# Questions at the Surface of an NTF2-Family Protein

What does the binder cover? The target is a nuclear transport factor 2 family protein from the Terrabacteria group. The nanobody sits on a surface built from helices, strands and loops, where a greasy, partly aromatic patch lies beside a stretch rich in lysine and arginine. Structures and binding changes alike are a computational model's predictions, not observations.

Target sequence: MNNNEELIYKLYTSFQNKDFKAIQSCYHEDATFTDHAFPNLKGKEPSAMWNMLFGNNDHVEITFDSVQADDYTGQARWIAKYPFSQTGRNVTNVIHASFEFKDGKIVKHEEDFDFNKWSRMAFGPIGFLIGWTPFFKKKIQKTADERLVKYIAKHSEYQN

Starting nanobody: EVQLVESGGGTVQPGGSLRLSCEVSGTTSIIAETGWDRQAPGKQRELVATIKRDGSINYADSVKGRFAISRDKDKNTVYLEMNNLKPEDTAVYYCDVEPKKREFFDLRDSWGQGTQVTVSS

Backbone model:
């Protein structure tokens, strides 16, 4: 297993252990992150997001596999299983991650998952009706961004 | 579901004072932190003050020495005393609540409708 594959393993084992210093250490200072909920994070924002999402949580189960990387790019598959707090419904979200590396750290982190399927799992029948609309996705993104901005304002370790 | 009702806003002249109140209801969850944010037109929402369950307090640098946050546990109410108000304090002020526990991917941000504070002559 090469150094970049070890870095991806470190990231996901740190998710499992909620080791937020280790998660932060995986990212380059110029890192970017993109997924359906957080489309444009940079700098310290990806680390802040993970601490925000995993912090004070007893129920999320994280597994991962298919870790592959070369000197420039990498990929993995990971699964998050959790109860969705707004509805109490159980979510199993399968996420495909891709990475770019610089100086032995993650400089670009992209994640993709079936947003429609996630919406249906999280919201049930209402999720079926709205999950394919750009309005719902934009609302999720706005809500996620507002919470992250507030989280960073309260946690000086993620401020510049 | 948590409900937040902000009140006490209004229009004052520079140097004036206001007292904001936030009544928190509808919660069965333990609240770890409460506080105040503000948003001026065309600006990002910014933190003003927080008070944790253990009583520790944090203020934004721009309001230190002028604002005081306090909490009445018996009435489940949080206050913001605002003194020596300046035109740059003009904003909608929002109460916020952070529960002790959140599930993974809980993106909700608990706030009410806000209360307008305007500082002008």
């Amino acid at each position: 297993m090469n150094n970049n594959e070890e870095l991806i393993y470190k990231l996901y084992t740190s998710f499992q252990n909620k080791d937020f210093k280790a998660i932060q250490s995986c990212y380059h200072e110029d890192a970017t992150f993109t997924d359906h909920a957080f489309p444009n994070l940079k700098g310290k924002e990806p680390s802040a997001m993970w601490n925000m999402l995993f912090g004070n949580n007893d129920h999320v189960e994280i597994t991962f596999d298919s870790v592959q990387a070369d000197d420039y790019t990498g990929q993995a598959r990971w699964i998050a299983k959790y109860p969705f707090s707004q509805t109490g419904r159980n979510v199993t979200n399968v996420i495909h991650a891709s990475f770019e590396f610089k100086d032995g750290k993650i400089v670009k982190h992209e994640e993709d998952f079936d947003f429609n399927k996630w919406s249906r799992m999280a919201f049930g029948p209402i999720g079926f009706l709205i999950g394919w609309t750009p309005f719902f996705k934009k609302k999720i993104q706005k809500t996620a961004d507002e919470r992250l901005v507030k989280y960073i304002a309260k946690h000086s370790e993620y401020q510049n | 579901e948590v409900q937040l009702v902000e009140s006490g806003g209004g229009t004052v002249q520079p140097g004036g004072s206001l007292r904001l109140s936030c009544e928190v209801s509808g919660t069965t969850s333990i609240i770890a932190e409460t506080g105040w944010d503000r948003q001026a037109p065309g600006k990002q929402r910014e933190l003003v003050a927080t008070i944790k369950r253990d009583g520790s307090i944090n203020y934004a640098d721009s309001v230190k020495g002028r604002f005081a946050i306090s909490r009445d546990k018996d009435k489940n109410t949080v206050y913001l005393e605002m003194n020596n108000l300046k035109p740059e304090d003009t904003a909608v002020y929002y109460c916020d609540v952070e529960p002790k526990k959140r599930e993974f991917f809980d993106l909700r941000d608990s706030w009410g409708q806000g209360t307008q504070v305007t500082v002008s002559s």

Residues are numbered sequentially along each chain. How does the starting design hold on? Mostly through CDR3, its third variable loop. There the binder's Phe104 and Phe105 lie against the greasy patch, including the target's Leu53 and Tyr82. Binder acids at 37, 96, 98 and 109 form salt bridges with the target's Arg147 or Lys150, while binder Lys101 pairs with the target's Asp58.

Each variant below is compared with the incumbent, the best design so far, and takes its place only if predicted to bind better.

## Arg108 to Trp and Ser110 to His

Both replacements fall late in CDR3. In the incumbent, the binder's Arg108 rests against the target's Gln86, and Ser110 makes no lasting contact. Does making both changes leave the binder–target association less stable?

No, the association is predicted to become more stable, and this variant is the new incumbent. Trp108 now lies against the target's Phe84, Gln86, Phe123, Ile140 and Thr143, while His110 still touches nothing steadily. A broad aromatic ring probably suits this largely greasy patch better than a charged arginine, though the two replacements were made together and their effects cannot be separated.

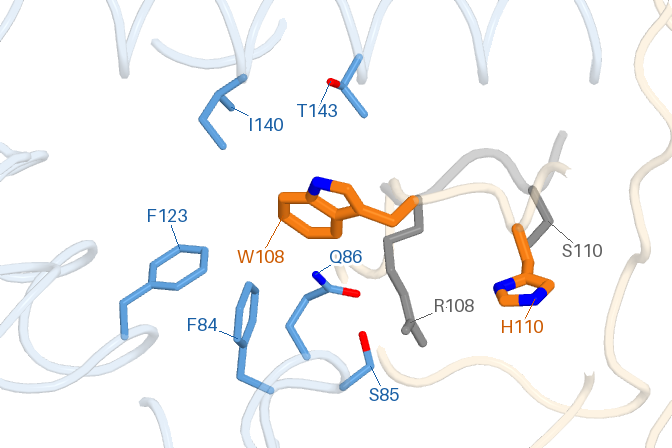
Arg108 to Trp and Ser110 to His, with the old side chains in gray, the new ones in orange and target residues Phe84, Ser85, Gln86, Phe123, Ile140 and Thr143 in blue. In every panel, a dashed line is a polar contact in that particular model; only those that persist from model to model count as bonds in the text.

## Lys101 to Pro

Lys101 sits in CDR3, where its positive charge forms a salt bridge with the target's Asp58. Does replacing it with proline sacrifice binding strength?

Yes, a great deal of strength is predicted to be lost, so the incumbent stays. Pro101 merely grazes the target's Asn56, and the binder's Leu47 also loses its contact with the target's Lys150. The likely reason is charge: proline has none to offer Asp58.

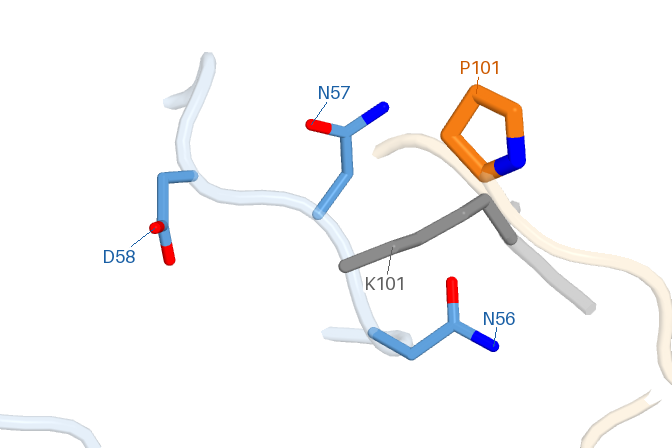
Lys101 to Pro, shown beside target residues Asn56, Asn57 and Asp58.

## Asn58 to Phe and Pro99 to Ile

Asn58 belongs to CDR2 and only skims the target's Ala153 and Lys154. Pro99, in CDR3, has no steady partner on the target. With both replaced, does the variant still hold onto the target as well as before?

No, it is predicted to hold on far less well, and the incumbent is kept. The model cannot place this variant with confidence, so there are no dependable new contacts to read. Neither old residue had much of a grip to lose, so the contacts do not explain the size of the drop, nor which replacement matters more.

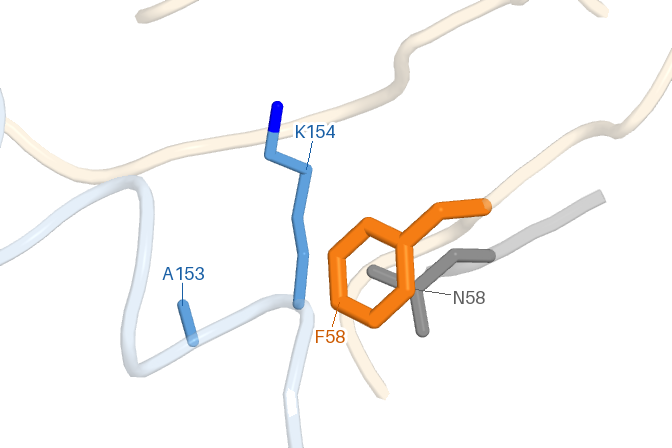
Asn58 to Phe, shown beside target residues Ala153 and Lys154.

## Trp108 to Asp

The tryptophan now at position 108 of CDR3 is replaced alone. It lies against the target's Phe84, Gln86, Phe123, Ile140 and Thr143. Does the aspartate variant outperform the incumbent at binding?

No, it is predicted to underperform plainly, and the incumbent remains. Asp108 reaches no more than the edge of Gln86, and Leu47 again loses its contact with Lys150. A small, charged side chain is probably a poor stand-in for a large aromatic one beside Phe84, Phe123 and Ile140. Because nothing else changed, the loss can be assigned to this position.

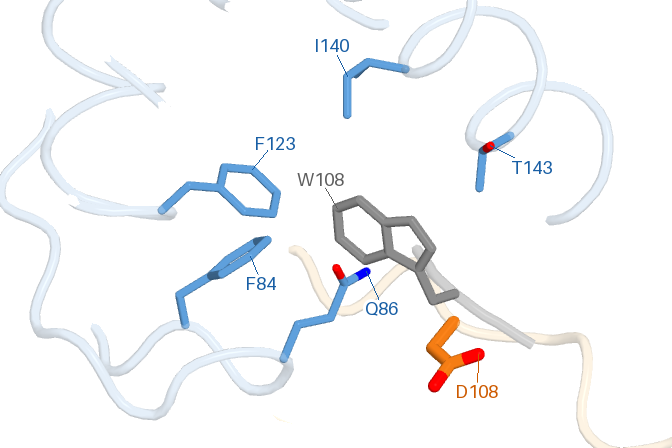
Trp108 to Asp, shown beside target residues Phe84, Gln86, Phe123, Ile140 and Thr143.

## Lys100 to Ile and Asp109 to Val

Both positions are in CDR3. Lys100 brushes the target's Asn56, and Asp109 forms a salt bridge with the target's Arg147. True or false: relative to the incumbent, this pair of replacements would favor binding to the target?

False; the pair is predicted to disfavor binding strongly, and the incumbent stands. The whole pose shifts. Ile100 finds no steady partner, while Val109 makes a hydrogen bond from its backbone to Gln86 and rests against Lys139. Elsewhere, the binder's Glu33 loses its salt bridge with Lys154, and Trp108 loses Phe84. Valine's lack of charge, which leaves Arg147 unpaired at this position, may contribute, but the pair cannot be split.

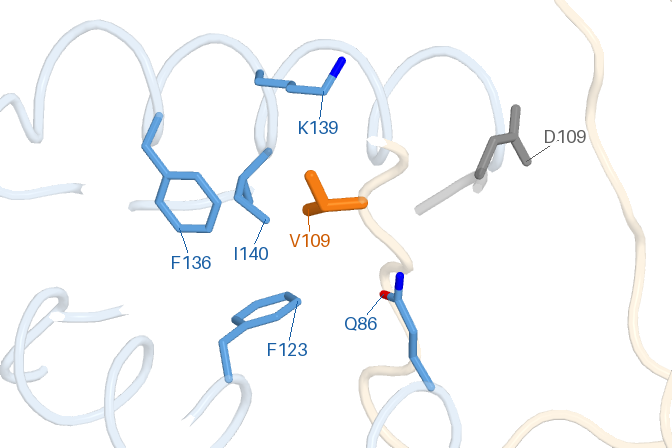
Asp109 to Val, with the old binder laid onto the new pose, beside target residues Gln86, Phe123, Phe136, Lys139 and Ile140.

## Lys101 to Ser and Leu107 to Phe

Here are two more CDR3 positions. Lys101 holds its salt bridge with the target's Asp58, and Leu107 rests against the target's Ala144. Does replacing both make the association less stable?

Yes, it is predicted to become much less stable, and the incumbent is unchanged. No trustworthy placement emerges, so the new side chains' contacts are unknown. Serine, like proline before it, cannot supply the charge that pairs with Asp58, which may be part of the trouble. How much phenylalanine adds at 107 remains open.

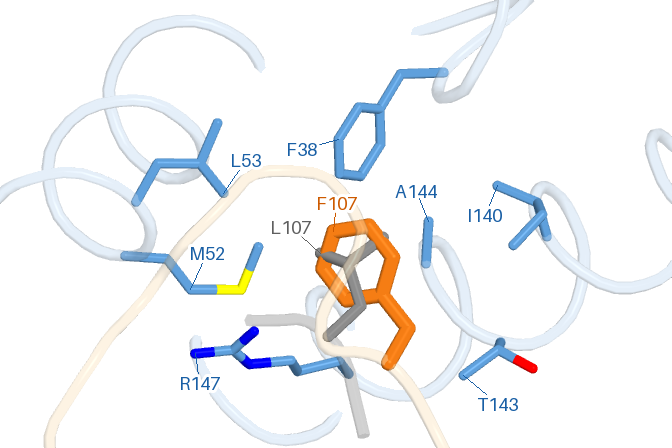
Leu107 to Phe, shown beside target residues Phe38, Met52, Leu53, Ile140, Thr143, Ala144 and Arg147.

## Asp106 to Ser and Asp109 to Val

Two CDR3 acids are replaced together. Asp106 hydrogen-bonds to the target's Ser85 and lies against it; Asp109 forms its salt bridge with the target's Arg147. Does losing both acids sacrifice binding strength?

Yes, much of the strength is predicted to go, and the incumbent holds its place. The model again gives no reliable pose. Removing two negative charges near the target's Arg147 and Lys150 plausibly weakens the electrostatic match, but this variant cannot say which acid matters more.

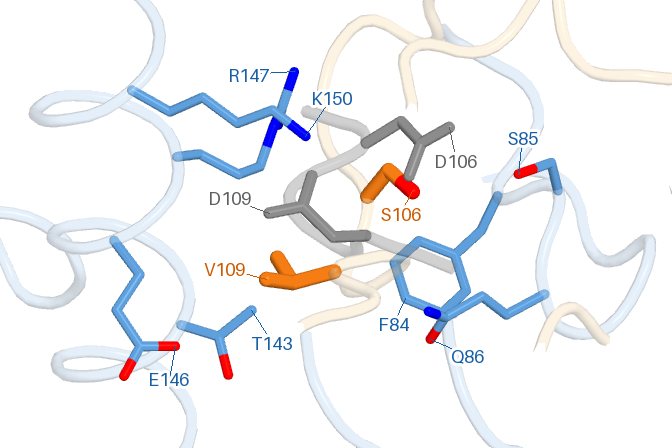
Asp106 to Ser and Asp109 to Val, shown beside target residues Phe84, Ser85, Gln86, Thr143, Glu146, Arg147 and Lys150.

## Ile30 to Lys and Phe105 to Trp

Ile30, in CDR1, makes no lasting contact. Phe105, in CDR3, lies against the target's Ala37, Leu53, Tyr82 and Trp118. Does the variant with both replacements still hold onto the target as well as before?

Yes, and even better, according to the prediction; it becomes the incumbent. Trp105 keeps all four neighbors, adds Ile140 and gains a backbone-to-backbone hydrogen bond with Leu53. The binder's Phe104 also picks up Ala80. Lys30 still touches nothing steadily. The larger aromatic surface at 105 is a reasonable explanation, although the shared trial leaves some doubt.

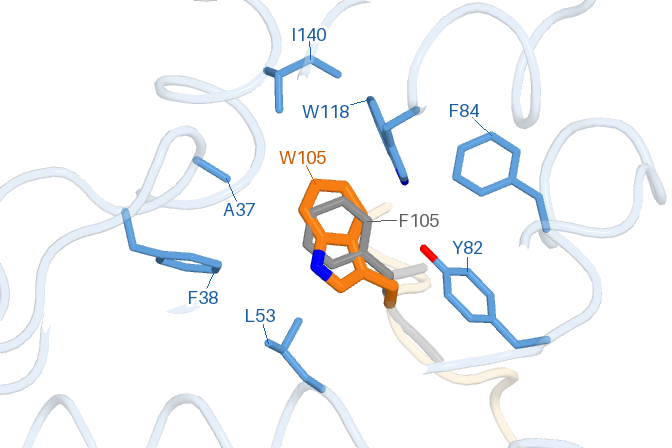
Phe105 to Trp, shown beside target residues Ala37, Phe38, Leu53, Tyr82, Phe84, Trp118 and Ile140.

## Phe104 to His and Trp105 to Phe

These neighbors form the greasy center of CDR3. Phe104 lies against the target's Leu53, Phe54, Val60, Ala80 and Tyr82; Trp105 covers Ala37, Leu53, Tyr82, Trp118 and Ile140. Does the double variant outperform the incumbent at binding?

No, it is predicted to underperform by a wide margin, and the incumbent stays. No confident placement survives to show new contacts. Histidine is more polar than phenylalanine, which may suit the greasy surroundings of position 104 poorly. The simultaneous change at 105 keeps that from being settled.

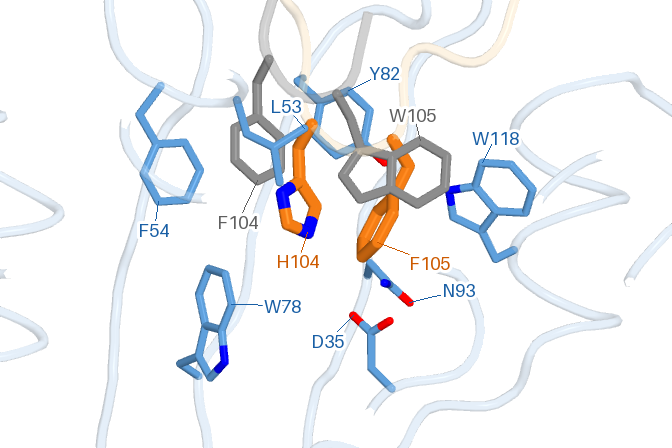
Phe104 to His and Trp105 to Phe, shown beside target residues Asp35, Leu53, Phe54, Trp78, Tyr82, Asn93 and Trp118.

## Arg102 to Phe and Trp105 to Leu

Arg102, in CDR3, lies against the target's Arg147 despite their like charges. Trp105 has the same broad greasy contacts as before. True or false: relative to the incumbent, replacing both would favor binding?

False; binding is predicted to be strongly disfavored, and the incumbent is retained. The model offers no dependable pose. Leucine is smaller than tryptophan and has no aromatic ring, so it probably covers less of the patch. Relieving the arginine–arginine clash of charge does not rescue the pair, and the share owed to each replacement is unknown.

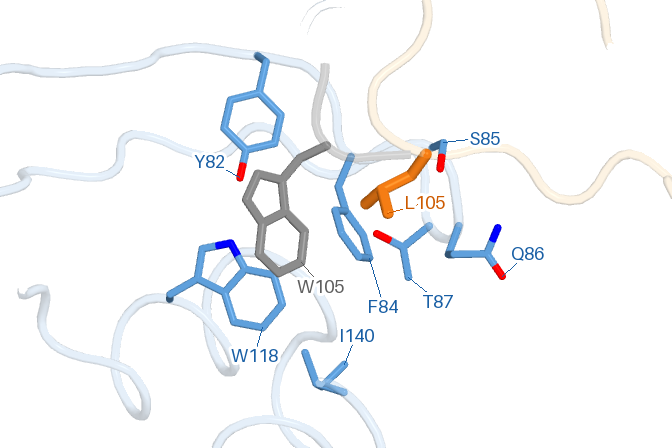
Trp105 to Leu, with the variant laid onto the earlier design's pose, beside target residues Tyr82, Phe84, Ser85, Gln86, Thr87, Trp118 and Ile140.

## Asp96 to Ala and Phe104 to Leu

Asp96, at the start of CDR3, forms a salt bridge with the target's Lys150. Phe104 rests among Leu53, Phe54, Val60, Ala80 and Tyr82. Is the association less stable once both are replaced?

Yes, the model expects it to be far less stable, so the incumbent remains. Ala96 just grazes Lys150. Leu104 keeps most of its neighbors but loses Ala80, and Trp105 loses its backbone hydrogen bond with Leu53. The missing charge at 96 is one likely cost; the smaller side chain at 104 may be another.

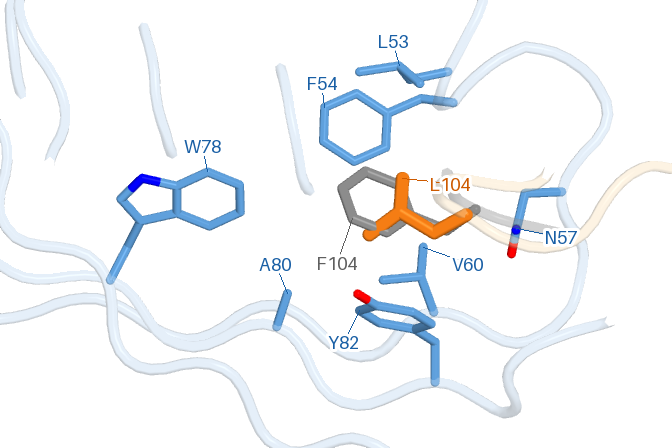
Phe104 to Leu, shown beside target residues Leu53, Phe54, Asn57, Val60, Trp78, Ala80 and Tyr82.

## Glu103 to Ser

Glu103, in CDR3, hydrogen-bonds to the target's His59 and lies against His59, Pro83 and Ser85. Does a shorter serine sacrifice binding strength?

Yes, a large share is predicted to be lost, and the incumbent stands. Ser103 gives up His59 and Pro83 but rests against Phe84 and Ser85, with hydrogen bonds to Ser85. Farther off, the binder's Asn58 loses a hydrogen bond to the backbone of Ala153. With contacts both gained and lost, the picture does not clearly explain so steep a fall.

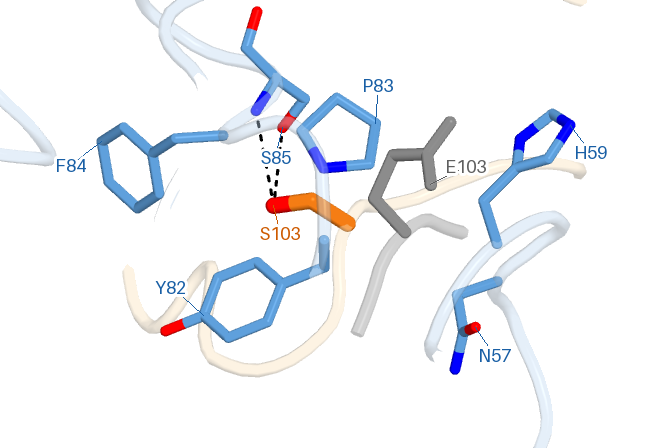
Glu103 to Ser, shown beside target residues Asn57, His59, Tyr82, Pro83, Phe84 and Ser85.

## Glu103 to Pro

The same glutamate, with the same contacts to His59, Pro83 and Ser85, is now replaced by proline. Does this variant still hold onto the target as well as before?

Yes, just about as well, by the model's estimate; with no gain, the incumbent is kept. Pro103 retains only Ser85, and Trp105 loses Ile140. Since proline also gives up His59, losing that partner cannot by itself account for serine's poor showing. The contacts leave the difference unexplained.

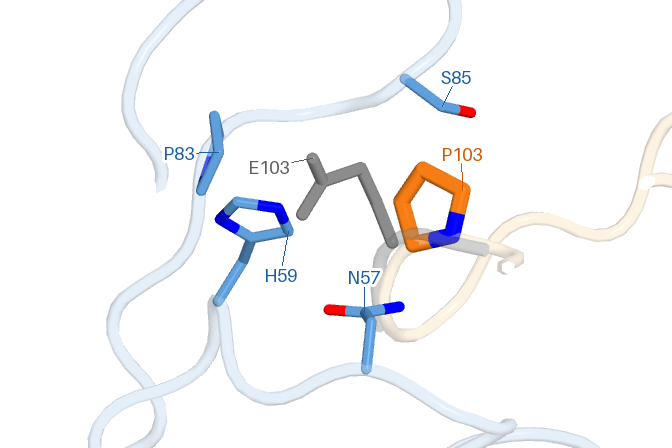
Glu103 to Pro, shown beside target residues Asn57, His59, Pro83 and Ser85.

## Leu107 to Asp

Leu107, in CDR3, lies against the target's Ala144, and this time it is replaced alone. Does the aspartate variant outperform the incumbent?

No, it is predicted to fall far short, and the incumbent stays. The pose is too uncertain to show where Asp107 goes. A charged side chain is probably a poor substitute for a greasy one beside alanine, and here no second replacement shares the blame.

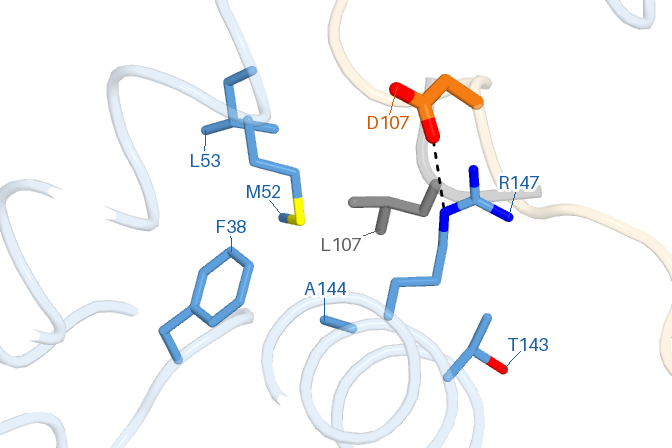
Leu107 to Asp, shown beside target residues Phe38, Met52, Leu53, Thr143, Ala144 and Arg147.

## Asn58 to Val

Back in CDR2, the side chain of Asn58 now hydrogen-bonds to the backbone of the target's Ala153. True or false: relative to the incumbent, valine here would favor binding?

True, by the model's prediction, and the variant becomes the incumbent. Val58 gives up that hydrogen bond and rests against Lys154, while the binder's Lys52 gains a hydrogen bond to the backbone of Lys154. A compact, greasy side chain may pack well along the carbon chain of Lys154. The earlier phenylalanine variant also changed Pro99, so it is no clean comparison.

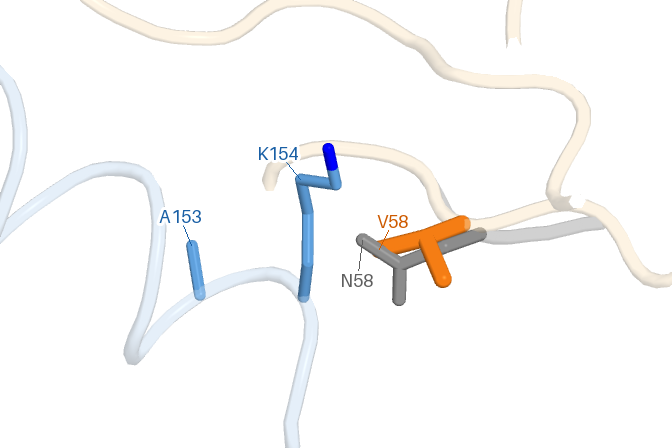
Asn58 to Val, shown beside target residues Ala153 and Lys154.

## What does this target want from a binder?

The last incumbent is the overall best, predicted to bind far better than the starting design. It carries Lys30, Val58, Trp105, Trp108 and His110.

Final nanobody: EVQLVESGGGTVQPGGSLRLSCEVSGTTSKIAETGWDRQAPGKQRELVATIKRDGSIVYADSVKGRFAISRDKDKNTVYLEMNNLKPEDTAVYYCDVEPKKREFWDLWDHWGQGTQVTVSS

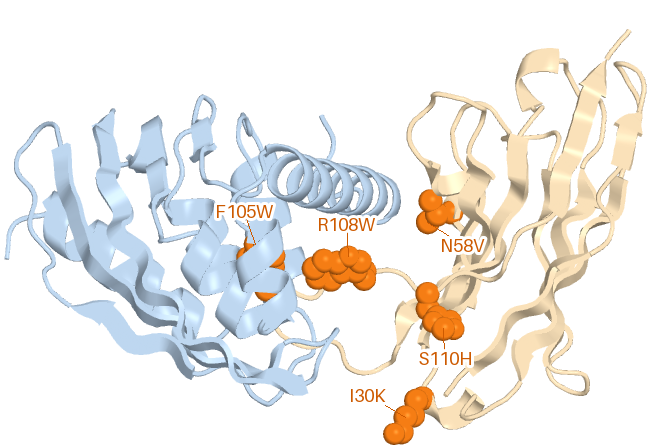
The whole final complex, with the target in pale blue, the binder in pale orange and the side chains that differ from the start as orange spheres.

Which positions carry the interface? The predictions favor large aromatics at 104, 105 and 108, facing the target's greasy patch. The case is firmest at 108, where aspartate alone costs binding; at 104 and 105, every replacement came with another. Position 107 favors greasy leucine over aspartate, while phenylalanine there was tried only in a pair.

Where does charge belong? Lys101 should stay positive opposite Asp58, since proline alone is costly and serine fails in a pair. Acids at 96, 106 and 109 appear worth keeping near Arg147 and Lys150, though they were tested only in pairs. At 103, proline is tolerated and serine is not, for reasons the contacts do not reveal. At 58, valine is favored over asparagine.

What should be avoided? The predictions advise against putting aspartate at the greasy contacts of 107 and 108, or removing the positive charge at 101. They also urge caution about trimming the aromatics at 104 and 105 or neutralizing the acids that face the basic stretch.